# Designing a minibinder against a DUF4142 protein

One arginine stands out on our target, a DUF4142 domain-containing protein from Cytophagales. It sits in a loop just past the end of a helix, a positive charge beside a run of hydrophobic side chains. Facing it is an 80-residue minibinder. All structures and binding effects described here are computed predictions, not lab measurements.

The target: MASCQSNSYYNAMNTNQQRFDGWQEENAIFLTETHDQILLIEDLSELAQKSATLRETYLLAEDIEKEMADLQLSYQVEATIHRIKLASALSESSDKVLNKLETISDDNFDQVFLQYLKSELNDLQQEVIAYKKEGHNDRIRELADKVNDLIDDLNETKKQLS

The starting binder: DKLEEFLEEFREASKRGNEEGMQEIIDEFVEYYEENGEDDEAEEVLKEMLKIYVKFKVERKKEEYRRREDRDDDDDDDDD

Co-folded model of the target and the binder:
């Protein structure tokens, strides 16, 4: 039993909870949770580049990974400016999602990847729309708007996501 | 100018492997950034420093993993 293993996600959440309260804590929760979603989408896409059976799926995964890496840098900037700790690895729940995709057979991989990708992008979009509307920090609202615009663009331009 | 000084010092700290120095420079930069109106040019320097910092931490993780794989197993017999 690996009782001494730590989860960088839990460590980030605990650090932020100790540092912040009120609106600052809400900002930290938003950034850490949506950053974890971005890391998961990136890791799913990286896995798809190794396991996809269709070139179309591979090319989509490549594009999505690149977009998520760009967003990750934007998150690092905002977190640094606000002194918010971000995780360096997936949360336990996100890791379970990645592991589940790793077990999918070759025949079904592309379809299940697309299902997971659509679900995660939609969940992320719902979170950033909520913060864009009700968030209390203008820079973070601008970041949320950027993420929303990216997901709208992906849904409009990528046939597999329509 | 001041932004170039930050970036130059940060690159030197990275080259020397001085993670603590890199963190101190970022903290000092954030104070400078807040005091000087948070302009777009300063934000681009922060992005560049953070690109370097993330890359630095990834490289250190790779080196630690390789050292563990290359290590003599005699010392690990009791580490079940």
């Amino acid at each position: 039993m690996a009782s001494c293993q730590s989860n960088s996600y839990y460590n980030a959440m605990n650090t932020n909870q100790q540092r912040f309260d009120g609106w600052q804590e809400e900002n930290a929760i938003f950034l850490t949770e949506t950053h974890d979603q971005i890391l998961l989408i990136e890791d799913l896409s990286e896995l798809a580049q190794k396991s996809a059976t269709l070139r179309e799926t591979y090319l989509l995964a490549e594009d999505i990974e690149k977009e998520m890496a760009d967003l990750q840098l934007s998150y690092q900037v905002e977190a640094t400016i606000h002194r918010i700790k971000l995780a360096s690895a997936l949360s336990e729940s996100s890791d379970k999602v990645l592991n589940k995709l790793e077990t999918i057979s070759d025949d079904n991989f592309d379809q299940v990847f697309l299902q997971y990708l659509k679900s995660e992008l939609n969940d992320l979009q719902q979170e950033v729309i909520a913060y864009k509307k009700e968030g209390h920090n203008d820079r973070i609202r601008e970041l949320a708007d950027k993420v929303n615009d990216l997901i709208d663009d992906l849904n409009e331009t990528k046939k597999q996501l329509s | 100018d001041k932004l170039e000084e930050f970036l130059e010092e940060f690159r030197e700290a990275s080259k020397r492997g001085n993670e603590e120095g890199m963190q101190e420079i970022i903290d000092e930069f954030v104070e400078y950034y807040e005091e000087n109106g948070e302009d777009d040019e300063a934000e681009e320097v922060l992005k560049e420093m953070l690109k370097i910092y993330v890359k630095f931490k990834v490289e250190r993780k790779k080196e630690e993993y390789r050292r563990r794989e290359d290590r003599d197993d005699d010392d690990d017999d009791d580490d079940d």

That arginine, Arg83, starts out paired with the binder's Glu34. The binder's Tyr33, on helix 2, and Glu43, Leu46, Lys47, Leu50 and Lys51, on helix 3, lie along the target's Leu73, Gln76, Val77 and Ile81. Tyr33 and Glu43 also reach the target's Arg139.

1. Should the L50F candidate bind worse than the starting design? Yes, it is predicted to bind worse. The binder's Leu50 rests against the target's Gln76 and Val77, and with phenylalanine there the binder cannot be placed reliably. The rigid ring may be too bulky for the spot. Leucine stays.

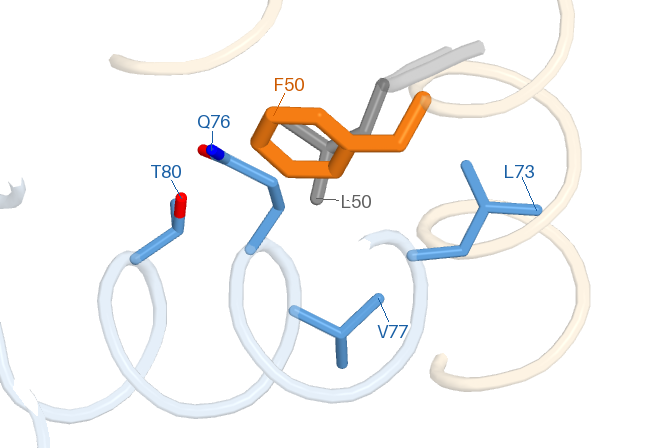
L50F beside the target's Leu73, Gln76, Val77 and Thr80, with the old side chain gray, the new one orange and target residues blue. In every panel, a dashed line is a polar contact in that particular model; the description keeps to bonds found in a majority of the models.

2. True or false: E31D with Y65R weakens the binder? False, predicted binding strengthens. On helix 2, Glu31 only grazes the target's Arg83, whereas Asp31 forms a salt bridge with it. On helix 3, Tyr65 has no lasting partner, while Arg65 pairs with the target's Glu102, despite the target's positive Lys50 nearby. The binder shifts, bringing its Tyr53 onto the target's Gln76 and its Lys61 to Asp43, while its Tyr33 loses the hydrogen bond to Arg139. Either mutation could be responsible, and both carry forward.

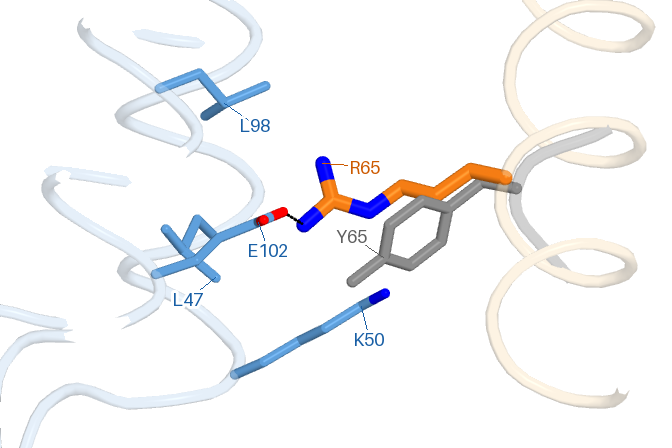
Y65R near the target's Lys50, Leu98 and Glu102, with the old binder laid onto the new pose.

3. Before K61R goes on an order sheet, does it hurt binding? No, it is predicted to help a great deal. Lys61, on binder helix 3, pairs only with the target's Asp43, but Arg61 bridges both Glu42 and Asp43. Next door, the binder's Lys62 gains contacts with the target's Glu46 and Glu65. The charge is unchanged, so the benefit probably comes from arginine's broad guanidinium group, which can engage neighboring carboxylates together. This candidate becomes the running best.

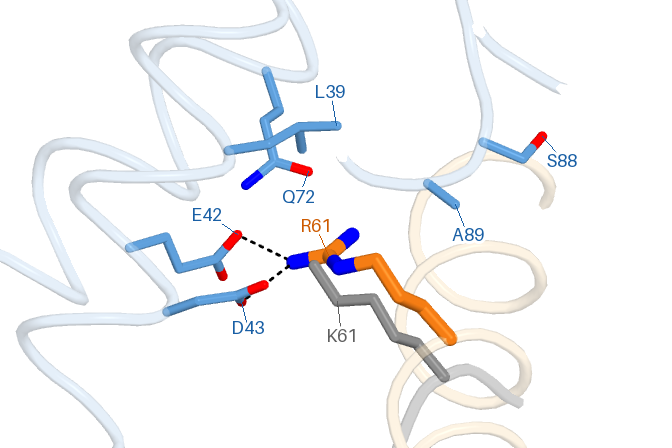
K61R with target residues including Leu39, Glu42 and Asp43.

4. Does binding rise after E19D, I26V and R61F? No, modelled binding falls sharply. Binder positions 19 and 26, on helix 2, make little contact before or after. Phe61 gives up the bridges to the target's Glu42 and Asp43 and merely brushes Ser88. The binder's Tyr53 and Lys57 also let go of Gln76, and its Arg65 of Asp43. Removing a positive charge from an acidic patch is the likeliest cause, though it is not tested alone. None is kept.

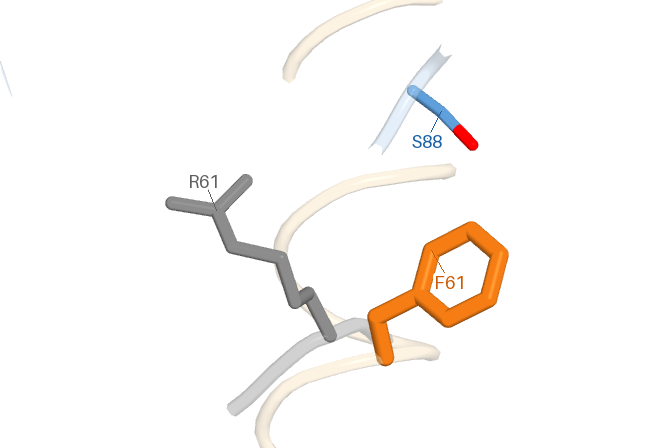
R61F and the target's Ser88, with the old binder overlaid on the new pose.

5. Is the combination of E43V, R61M and E64Q favorable? No, the prediction is unfavorable. Along binder helix 3, Val43 cannot keep glutamate's salt bridge to the target's Arg139, Met61 abandons Glu42 and Asp43, and Gln64 loses a faint contact with Gln5. The pose shifts, trading some packing contacts for others. Methionine is long and flexible but uncharged, which again suggests that position 61 needs its charge. The candidate is dropped.

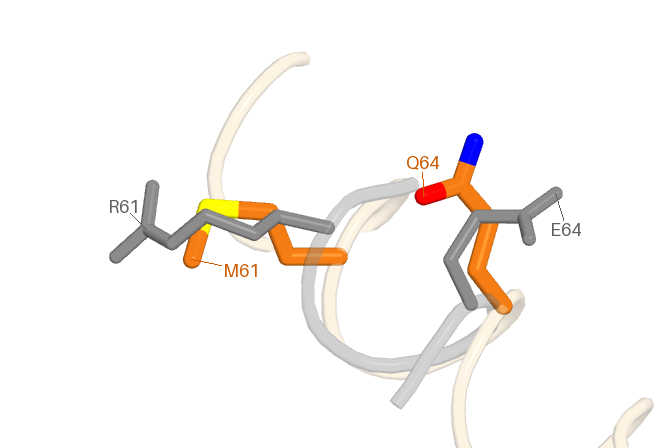
R61M and E64Q, with the old binder overlaid on the new pose and no target residue near enough to draw.

6. How is binding affected by Y33A, Y53L and E64K? Negatively, by the prediction. The binder's Tyr53 lies against the target's Gln76, while its Tyr33 and Glu64 skim Ile81 and Gln5. None of the replacements holds a contact. The binder's Leu50 also leaves Thr80, and its Lys57 stops hydrogen bonding to Gln76. Shrinking two aromatic side chains plausibly loosens the fit along the target helix. The running best stands.

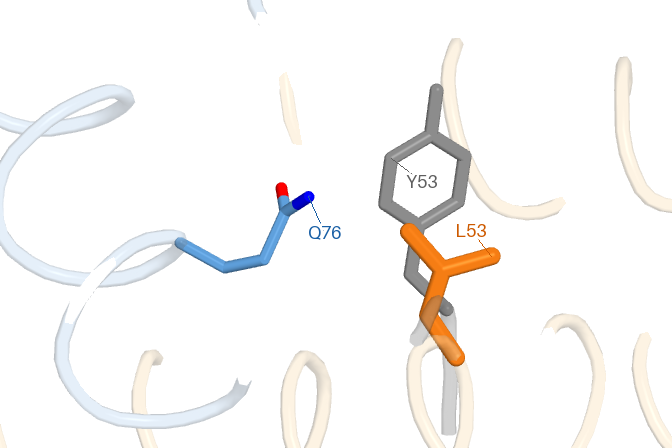
Y53L next to the target's Gln76.

7. Should a candidate with D31A and R65I bind worse than the running best? Yes, it is expected to bind far worse. The binder's Asp31 pairs with the target's Arg83, and its Arg65 by now pairs with Asp43 and Glu46. Alanine and isoleucine leave only glancing contact. These salt bridges appear to matter, although the loss cannot be divided between the two positions. Both charged residues stay.

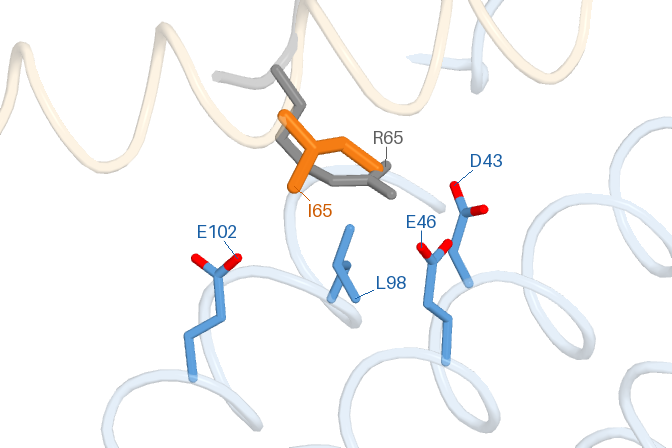
R65I among the target's Asp43, Glu46, Leu98 and Glu102.

8. True or false: E43Q, K51R and R71K make a weaker binder? False, computed binding hardly moves. The binder's Gln43 loses the salt bridge to the target's Arg139, Arg51 leans on Leu73 just as lysine does, and Lys71 drops a contact with the target's Met1. Meanwhile, the binder's Glu19 gains a hydrogen bond to Ser88. The Arg139 bridge seems dispensable, unless the other changes compensate. Nothing carries forward.

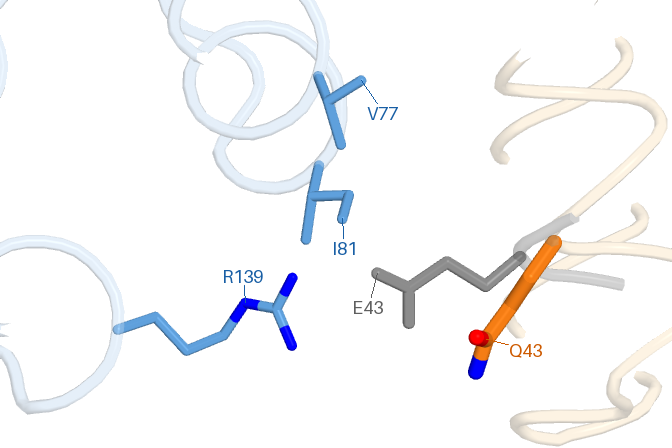
E43Q with the target's Val77, Ile81 and Arg139.

9. Would ordering K57L, K62R and D80N cost us any binding? No, together they are predicted to help. On binder helix 3, Leu57 exchanges lysine's hydrogen bond to the target's Gln76 for packing against Ser88, in a loop. Arg62 still contacts the target's Glu46 and Glu65 but moves a salt bridge from Glu46 to Glu42. The binder's Arg65 leaves Asp43 for Asn99 and Glu102, and its Tyr53 comes off Gln76. Binder position 80, at the chain's end, has no stable contact either way, so the helix mutations are the likelier contributors. All three join the running best.

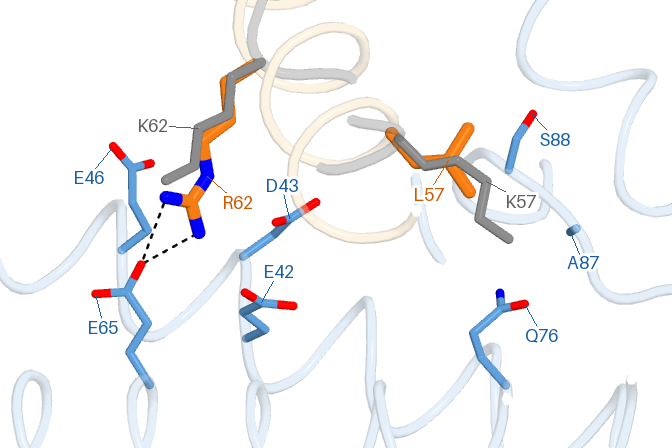
K62R and K57L with target residues including Glu42, Glu46, Glu65, Gln76 and Ser88.

10. Does binding go up with V30E and L46I? No, it is predicted to fall. Glu30, on binder helix 2, keeps valine's contacts with the target's Thr80 and Arg83, but gains no salt bridge. Ile46 holds the target's Thr80 and loses Ile81. The binder's Leu50 slips off Thr80 too, and its Arg62 and Arg65 lose Glu42 and Asn99. A charge in a packed spot, or isoleucine's different branching, could spoil the fit. Neither is kept.

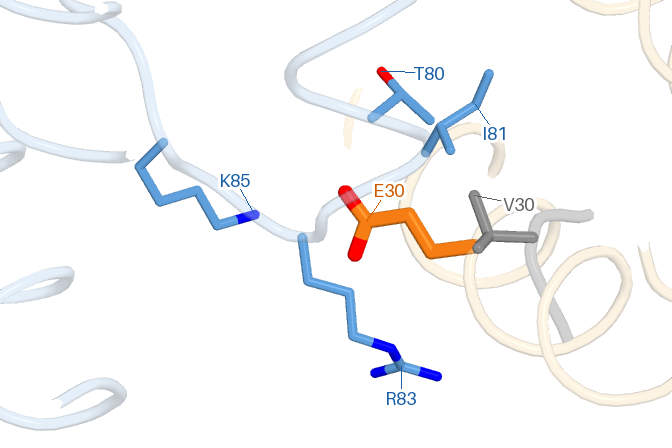
V30E beside the target's Thr80, Ile81, Arg83 and Lys85.

11. What do Y33A, K47Q and L57Q do to binding? They lower it, according to the prediction. Both new glutamines preserve existing contacts, Gln47 faintly with the target's Leu73 and Val77, and Gln57 with Ser88. Ala33, however, no longer covers the target's Ile81, and the binder's Glu43, Leu46 and Leu50 lose Arg139, Ile81 and Thr80 respectively. The tyrosine may brace this whole corner, though Y33A again comes with other mutations. The running best is unchanged.

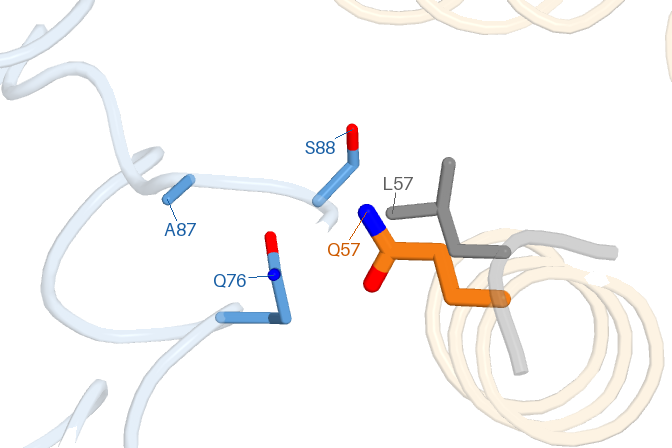
L57Q near the target's Gln76, Ala87 and Ser88.

12. Could V30Y with K47R be a favorable change? No, it is computed to be strongly unfavorable. Locally it looks attractive: the binder's Tyr30 adds packing and a backbone hydrogen bond with the target's Ile81, and Arg47 settles against the target's Val77, which lysine only grazes. Yet the binder's Leu50 loses Thr80 and its Arg62 loses Glu42. Larger side chains may wedge the helices apart, but the contacts do not fully explain so big a drop. Both are discarded.

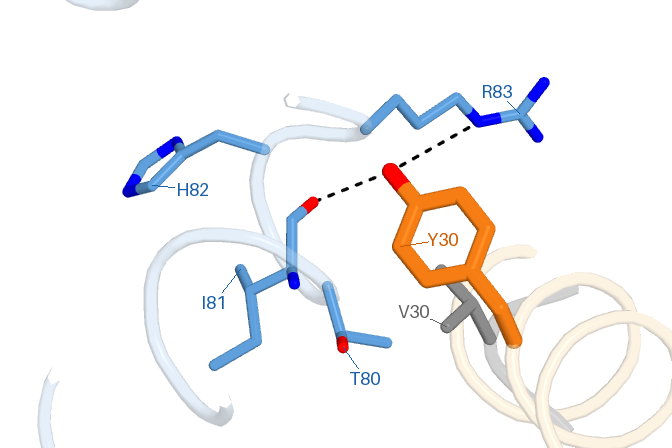
V30Y with the target's Thr80, Ile81, His82 and Arg83.

13. Should E69M with D76P bind worse than the running best? No, it should bind about the same, by the prediction. Glu69, on binder helix 3, sits near the like-charged Glu102 of the target, and Met69 packs against that residue instead. Binder position 76, in the tail, stays unengaged. Relieving the apparent repulsion brings no clear reward, so neither mutation is adopted.

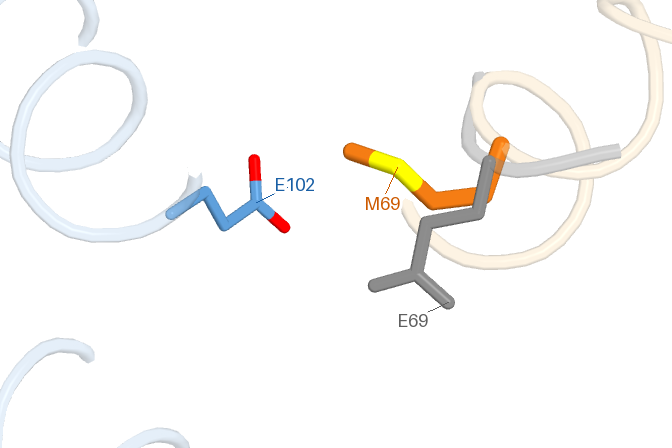
E69M beside the target's Glu102.

14. True or false: D27L, L57Q and E69M weaken binding? False, predicted binding barely shifts. The binder's Leu27 loses a marginal contact with the target's Arg83, and Met69 again rests on Glu102. Gln57 keeps the target's Ser88 and adds a hydrogen bond to Gln76, while the binder's Leu50 leaves Thr80. Position 57 apparently tolerates a polar side chain. The running best stays.

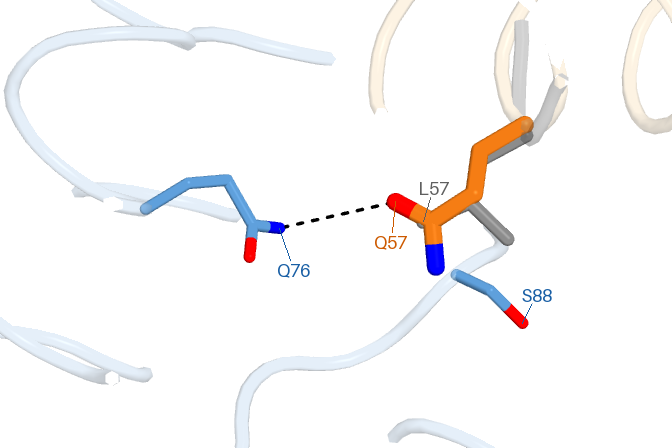
L57Q with the target's Gln76 and Ser88.

15. Before we order D70R, does it harm binding? No, it is modelled as essentially neutral. Position 70, on binder helix 3, has no lasting target contact as either aspartate or arginine. Extra positive charge probably does little without a partner in reach, and the mutation is left out.

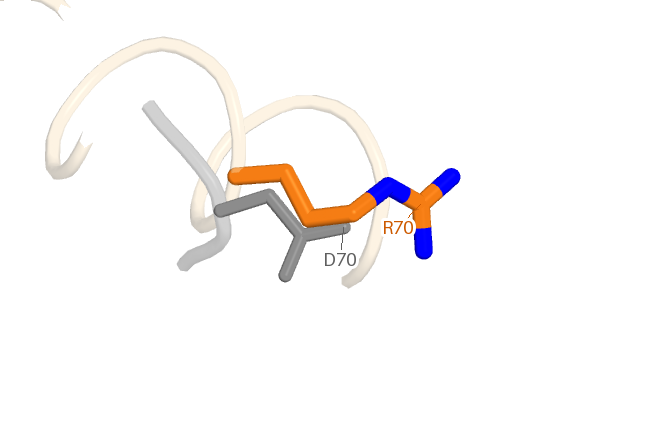
D70R, with no target residue close enough to draw.

16. Does binding rise after L46A? No, predicted binding falls steeply. The binder's Leu46 covers the target's Thr80 and Ile81, and alanine is too short to hold either. The binder's Tyr33, Glu43 and Leu50 also lose Ile81, Arg139 and Thr80, and new contacts with the target's Gln76, Lys85 and Ser88 do not make up for it. As a lone mutation, this is good evidence that Leu46 anchors the hydrophobic patch. It stays.

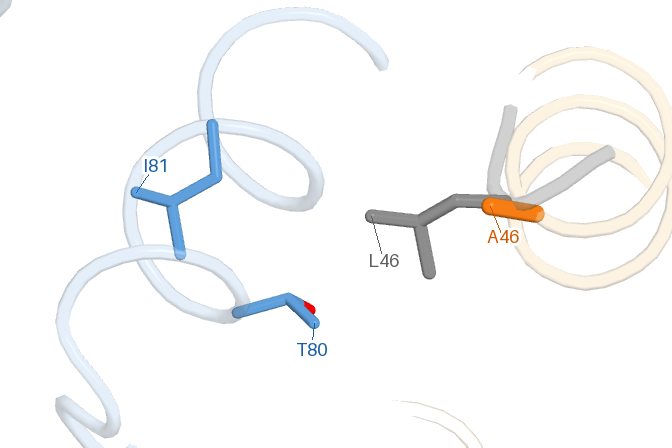
L46A facing the target's Thr80 and Ile81.

The best design overall is candidate 9, which carries E31D, K57L, K61R, K62R, Y65R and D80N. It is predicted to bind far better than the start, with a confidently modelled interface.

Its sequence: DKLEEFLEEFREASKRGNEEGMQEIIDEFVDYYEENGEDDEAEEVLKEMLKIYVKFLVERRREERRRREDRDDDDDDDDN

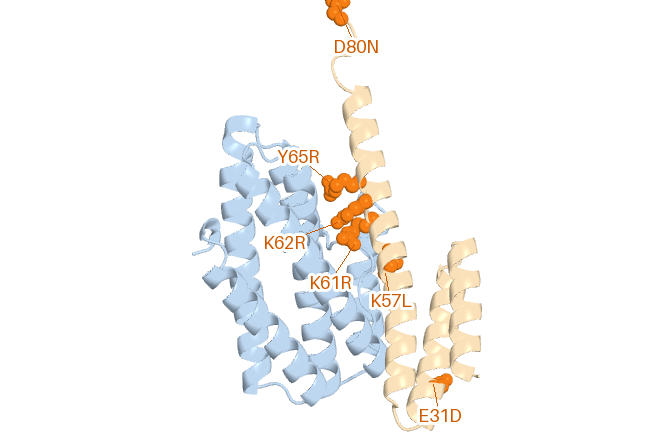
The final complex, with the target pale blue, the binder pale orange and side chains that differ from the start as orange spheres.

What does this target want? The predictions favor a close hydrophobic fit along its helix from Gln72 to Ile81, supplied by the binder's Val30, Tyr33, Leu46, Leu50 and Val54. Size matters in both directions: shrinking Leu46 to alanine and enlarging Leu50 to phenylalanine each reduce predicted binding. Beside this patch, acidic side chains at binder positions 31 and 34 meet the target's Arg83.

The predictions also favor arginines facing the target's acidic surface. The clearest case is binder position 61, where arginine spans Glu42 and Asp43 and far outperforms lysine. The binder's Arg62 pairs with Glu42 and Glu65, its Arg65 with Asp95 and Glu102, and its Arg68 with Asp95, though none of these is tested alone.

Candidates fare worse when they include an uncharged residue at binder position 61 or 65, alanine at 31 or 33, or glutamate or tyrosine at 30, so these are best avoided. Overall, the predictions favor keeping the hydrophobic side chains at their present size and placing charges where they can reach a partner.